# An antibody Fv against the bacterial ATP synthase epsilon chain

A lysine on a strand of the target, the bacterial ATP synthase epsilon chain, places a positive charge among hydrophobic and polar neighbours at the site this Fv covers. Every structure and binding effect here is a plausible estimate from structure prediction, and none is a measurement.

Target: MALNVELVSPTQQVWSGQAVMVSARTTDGDLGILPGHTPLFGVLVDGAVSIKGVDGTTKEFNVQGGFLSVSNNRVSILTESVN

Starting Fv: VH: EVQLVESGGGLVQPGGSLRLSCAASGFTFSYIIIHWVRQAPGKGLEWVAATPTFLGVPTYADSVKGRFTISADTSKNTAYLQMNSLRAEDTAVYYCAREDLRLGFYIDYWGQGTLVTVSS VL: DIQMTQSPSSLSASVGDRVTITCRASQSVSRFLAWYQQKPGKAPKLLIYSASSLQSGVPSRFSGSRSGTDFTLTISSLQPEDFATYYCQQDSDLPTFGQGTKVEIK

Computed backbone of the complex, before any changes:
Amino acid sequence: MALNVELVSPTQQVWSGQAVMVSARTTDGDLGILPGHTPLFGVLVDGAVSIKGVDGTTKEFNVQGGFLSVSNNRVSILTESVN
Amino acid sequence: EVQLVESGGGLVQPGGSLRLSCAASGFTFSYIIIHWVRQAPGKGLEWVAATPTFLGVPTYADSVKGRFTISADTSKNTAYLQMNSLRAEDTAVYYCAREDLRLGFYIDYWGQGTLVTVSS
Amino acid sequence: DIQMTQSPSSLSASVGDRVTITCRASQSVSRFLAWYQQKPGKAPKLLIYSASSLQSGVPSRFSGSRSGTDFTLTISSLQPEDFATYYCQQDSDLPTFGQGTKVEIK
């Protein structure tokens, strides 16, 4: 089962789609989210969010803070801004 | 030790079919993308196809779409490349290679390759 | 498709020389570029991933760098075992390779 990913800022949805992996940096360290990941809530630090889509593409977004939520293969990334 | 061993190469006539196998050892097919990359004699590397070993969508180079089908069998730790309607320009050494999503987004290991020759 | 233009196509250098090989992507690939070494009759071997990260077991004389869509592989002091062909490969879209650079040791 793929991840359902949504990356949003206060002004827009930056990315939405299905992925096989998401990586991000949190206050507790770097982490990678694969399908089947247990529920998680994290506080983002400034850094890269990388998304490997089900279509084989890899995208990278430099986010400034925010939150990461994982539940039932849904990954929600709420960031204050994206460079 | 991580190993990828290709097999199934050989001589085939134009229009023929061949199935390549890529047997993995030293790791399991958990969160792996398997790639096939080919190299024609004396030429550079050309990406052919990839598939996640778990859930996802196979992808193909334009030069092989509709003719080649990539698949993986996690119970056997083996990936396959079914090649149909072969042409002379498909002559190459075919490598399988792994991308381990737990490590990052790059190919880190290659097999030794298997030679496919398409000739009358 | 993203085209990778690699240069030079070949070069000759002496042991101890600093060698540089460049790749240019036809559009942004972010940091998703790898460098491979291939010796005659052998499979490619990963040297650098994510533009500049050194793969485990690869000598520190190898390094990679990025400036926009331009990528450089550097060998700081060429050794006899570095005779090989080197390829860049982007992984931002469906993978594509540069055409390769053959390095000959005099």

Numbering runs sequentially along each chain. Binder residues carry VH or VL, and unprefixed residues belong to the target. The lysine, K52, initially forms salt bridges with VH E99 and VL D91. Each candidate is compared with the reference, the best design so far, which is at first the starting Fv.

1. As a result of VL R31N, predicted affinity falls sharply. The arginine, in CDR-L1, packs against E60, forms a salt bridge with it and hydrogen-bonds to S50. With asparagine, no reliable bound arrangement emerges. A short, neutral amide probably cannot replace arginine's reach and charge.

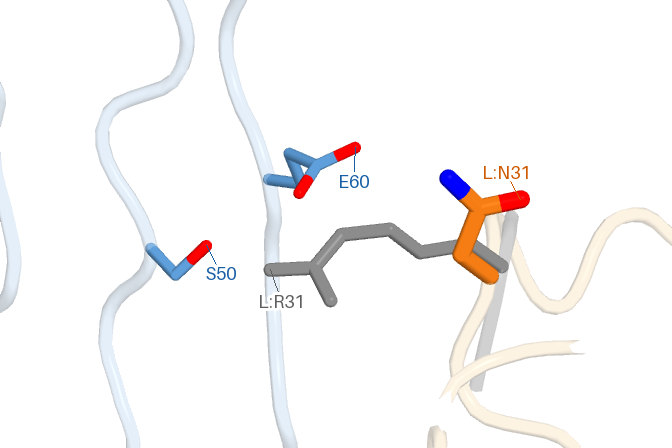
VL R31N, laid onto the earlier pose near S50 and E60, with the old side chain gray, the new one orange and target residues blue. Throughout, dashed lines are the polar contacts of just the one model drawn; the discussion ignores those that don't recur across predictions.

2. VH Y31F is likely a major setback. This CDR-H1 tyrosine lies against the loop residues L34 and P35 and hydrogen-bonds to the P35 backbone. Phenylalanine keeps the ring but lacks the hydroxyl, and the candidate cannot be placed with confidence. The missing bond may matter in this setting, though no dependable structure confirms it.

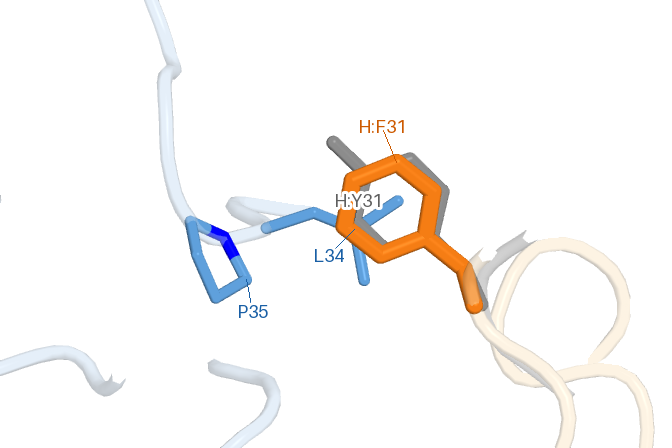
VH Y31F beside L34 and P35.

3. Summary for VH L55V, L101I, G104F and F105Y together: a neutral change in predicted binding. VH V55 keeps the contacts with M1 and A2, while VH I101 adds L34 and K52 to V20. VH F105 rests on M21, K52 and T58, but its tyrosine replacement only grazes S23 and S50. The new VH F104 settles on M21, S50 and K52, perhaps compensating. VH Y31 loses its packing on P35, and VL R31 its bond to S50. The reference stands.

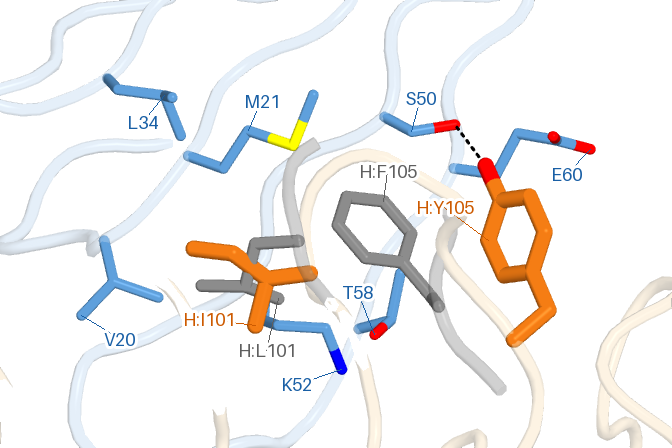
VH L101I and F105Y with target residues including V20, M21, K52 and T58.

4. In this candidate, VH F54G is expected to leave the binder no more or less sticky. Removing the CDR-H2 ring ends its contact with V20. VH L55 gains P35, while VH Y31 loses both its packing and its hydrogen bond there. Neither the ring nor that bond appears indispensable, but the swap is not kept.

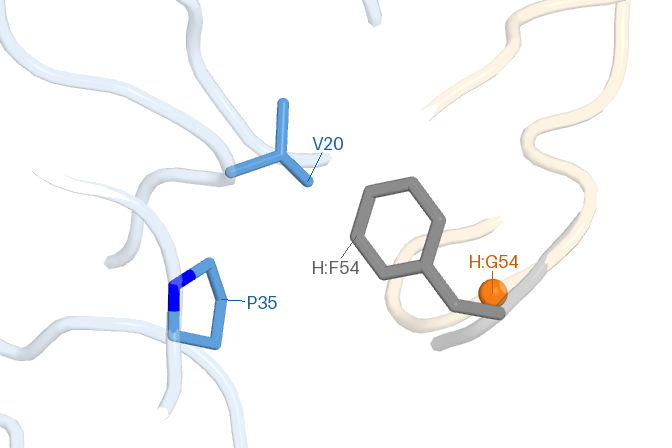
VH F54G near V20 and P35.

5. Predicted affinity after VH Y31F, F54E, L55V and T59N: improved. VH F31 packs on L34 and P35 without the hydrogen bond. VH E54 makes no lasting contact, but VH V55 now covers V20 as well as M1 and A2. VH N59 hydrogen-bonds to the backbone of D55, which threonine scarcely reached. No single swap can take the credit, and the contrast with candidate 2 suggests that VH Y31F depends on its surroundings. All four carry forward in the new reference.

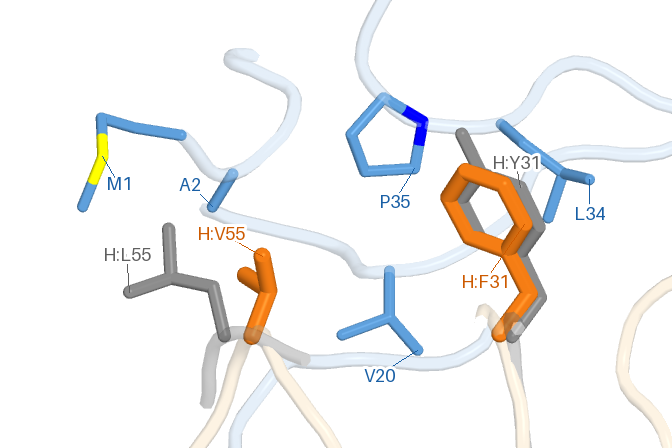
VH L55V and Y31F with M1, A2, V20, L34 and P35.

6. Mutant VH V55W, L101V and F105I with VL F32I: modelled binding is diminished. The tryptophan trades V20 for P35, and VH V101 keeps K52 but loses V20. VH I105 gives up the ring's contacts with M21, S50, K52 and T58. VL I32 retains T58 but loses K59 and E60. VL R31 no longer packs on E60, and VL D91 loses its bond to T58, although VH V57 gains D55. Thinner coverage of the strands probably costs binding, but the blame cannot be divided.

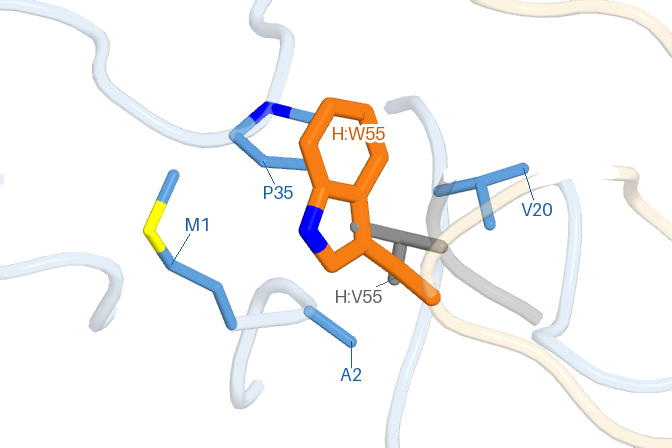
VH V55W near M1, A2, V20 and P35.

7. As a result of VH F31V, predicted affinity decreases. Valine touches L34 but not P35. Elsewhere, VH V55 leaves V20, VH L101 leaves K52, and VH V57 loses a backbone hydrogen bond with V54. Aromatic rings stack well on proline, and a small branched side chain seems a poor substitute.

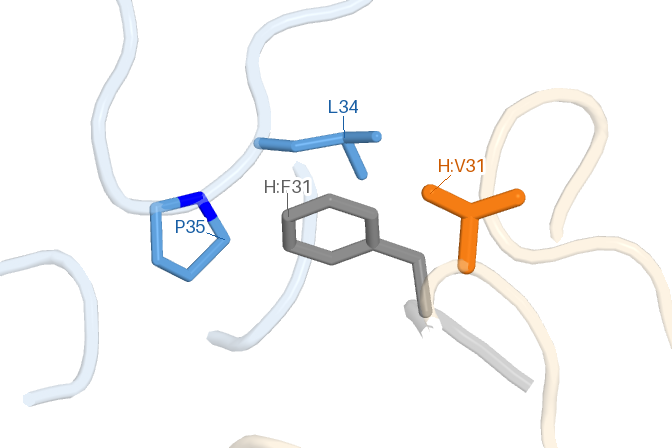
VH F31V beside L34 and P35.

8. VH N59R is likely a wash. Arginine preserves the hydrogen bond to the D55 backbone and adds packing on that residue, but forms no salt bridge with it. A backbone partner can plausibly be served by either polar side chain. Asparagine stays.

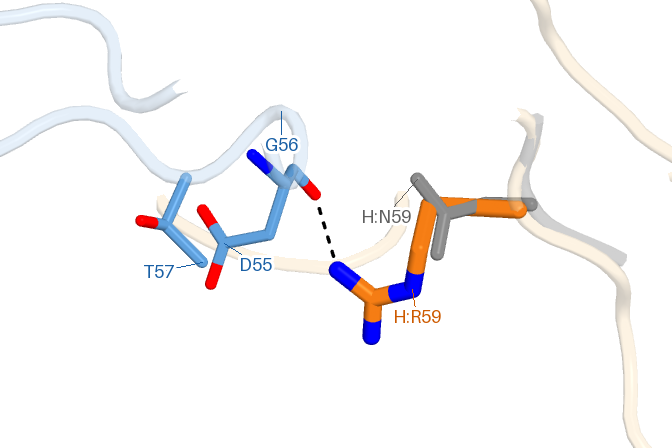
VH N59R near D55, G56 and T57.

9. Summary for VH F31L: a large predicted setback. Leucine, like valine, holds L34 and loses P35, suggesting that hydrophobicity alone is insufficient here. The contacts do not explain why the penalty exceeds valine's.

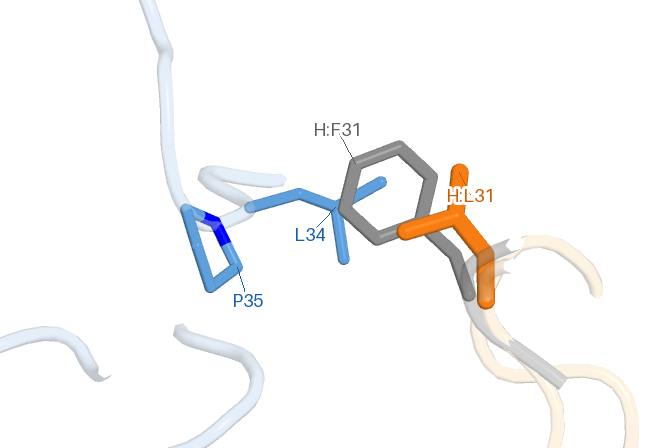
VH F31L beside L34 and P35.

10. On its own, VH V55W renders the modelled binder about as sticky as before. Tryptophan retains M1 and A2 and exchanges V20 for P35, while VH P52 takes up V20. This spot beside the target's N-terminus seems tolerant of bulk, so the loss in candidate 6 probably involves the other swaps. Valine stays.

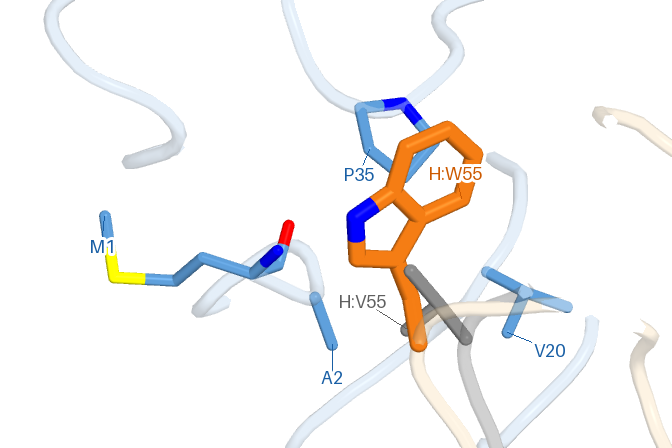
VH V55W with M1, A2, V20 and P35.

11. Predicted affinity after VH E99R: greatly reduced. The CDR-H3 glutamate forms a salt bridge with K52, and with arginine in its place no trustworthy complex emerges. The swap removes an attraction and would bring like charges together, which probably accounts for the severity.

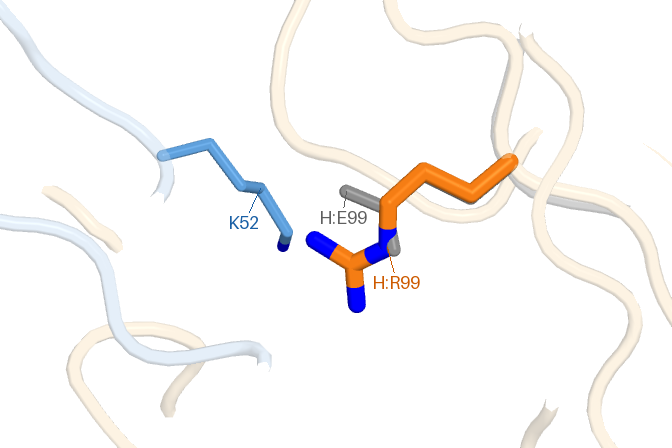
VH E99R, laid onto the earlier pose near K52.

12. Mutant VH R102S: computed binding is diminished. This CDR-H3 arginine packs against L34, whereas serine makes no stable contact. Since leucine is uncharged, arginine's contribution may come from its long hydrocarbon stem.

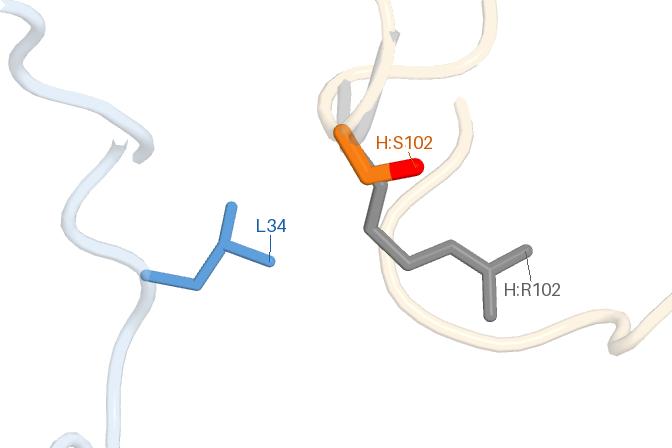
VH R102S beside L34.

13. As a result of VH F31I, expected affinity decreases. Isoleucine keeps L34 but misses P35, and VH V55 slips off V20. Every aliphatic replacement tried here loses the proline, strengthening the case for a ring.

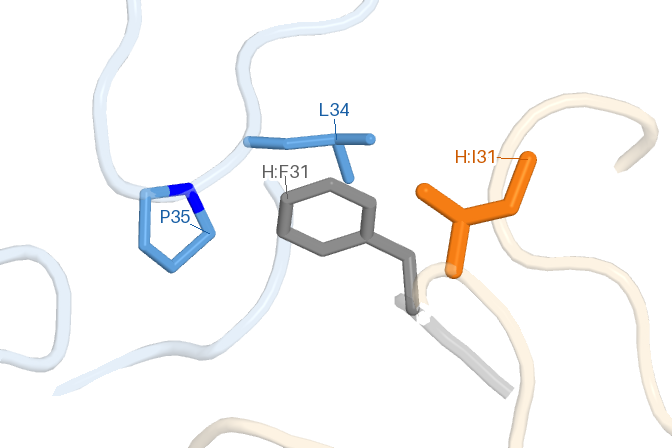
VH F31I beside L34 and P35.

14. VH G56R is likely a large improvement. The CDR-H2 glycine only brushes V54, and arginine itself has no persistent target contact. Around it, VH V57 and VH N59 exchange their hydrogen bonds to the V54 and D55 backbones for packing on those residues, and VH L101 gains M21. Replacing a flexible glycine may reshape the loop, an indirect effect that the contacts cannot prove. This candidate becomes the reference.

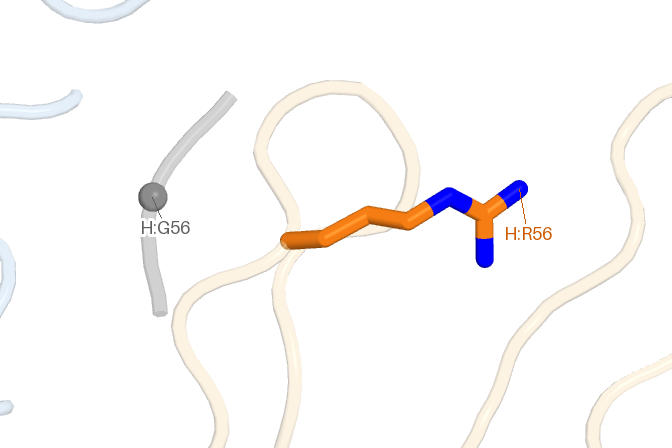
VH G56R, with the old binder laid onto the new pose and no target residue close enough to draw.

15. Summary for VH F105I: a predicted setback. The CDR-H3 ring spans M21, S50, K52 and T58, and isoleucine holds none of them. VH L101 also loses M21, and VL R31 stops packing on E60. As candidate 6 suggests, this stretch of strands seems to suit a broad, flat side chain.

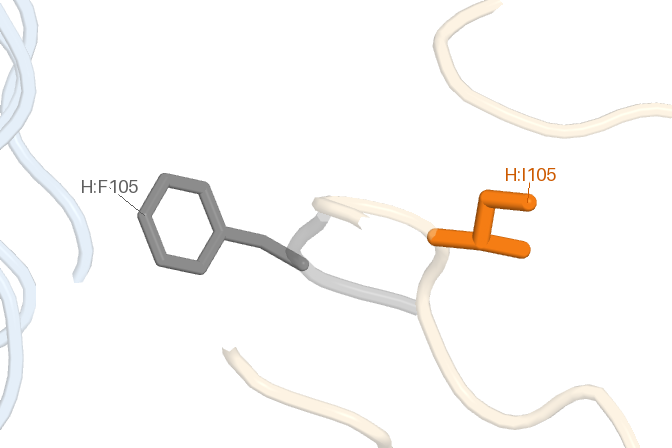
VH F105I, with the old binder laid onto the new pose and no target residue close enough to draw.

16. In this candidate, VH P58S is expected to render the binder stickier. Neither proline nor serine maintains contact with the target, so contacts do not explain the gain. Releasing proline's backbone constraint may help CDR-H2 settle. The swap is kept.

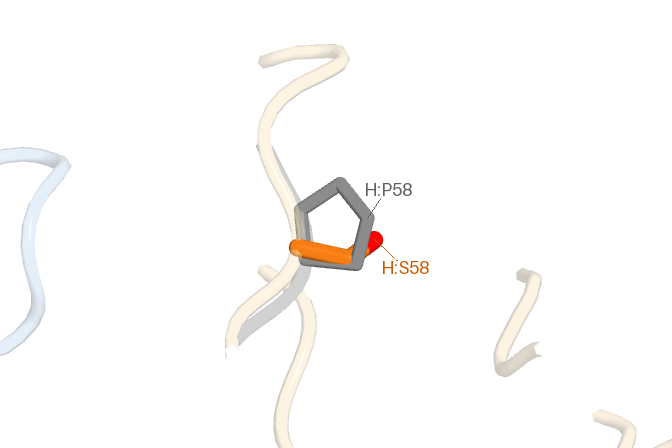
VH P58S, with no target residue close enough to draw.

The best design overall is candidate 16, which carries VH Y31F, F54E, L55V, G56R, P58S and T59N with VL unchanged. Its interface is modelled with confidence, and it is predicted to bind far better than the starting Fv.

Final Fv: VH: EVQLVESGGGLVQPGGSLRLSCAASGFTFSFIIIHWVRQAPGKGLEWVAATPTEVRVSNYADSVKGRFTISADTSKNTAYLQMNSLRAEDTAVYYCAREDLRLGFYIDYWGQGTLVTVSS VL: DIQMTQSPSSLSASVGDRVTITCRASQSVSRFLAWYQQKPGKAPKLLIYSASSLQSGVPSRFSGSRSGTDFTLTISSLQPEDFATYYCQQDSDLPTFGQGTKVEIK

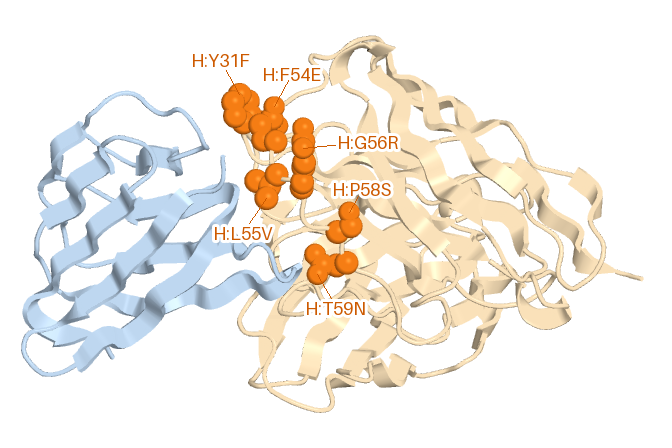
The final complex, with the target pale blue, the binder pale orange and side chains that differ from the start as orange spheres.

For this target, the predictions favor opposite charges at two strand residues: an acid at VH 99 for K52, and a long basic side chain at VL 31 for E60. They also favor aromatic rings at VH 31, across L34 and P35, and at VH 105, across M21, S50, K52 and T58. VH L101 and VL F32 add hydrophobic cover, and VL D91 and VL S92 hydrogen-bond to T58 through their backbones, though none is tested alone.

CDR-H2 allows more freedom. Hydrophobic residues of varied size suit VH 55, and asparagine or arginine suits VH 59. Arginine at VH 56 and serine at VH 58 are favored, apparently indirectly.

The predictions argue against a positive charge at VH 99, a short neutral residue at VL 31, and aliphatic replacements for the VH 31 and VH 105 rings. Shortening VH R102 is also disfavored, although its L34 contact is absent from the final model. Even the conservative VH Y31F needs care, since it is tolerated only in company with the CDR-H2 swaps.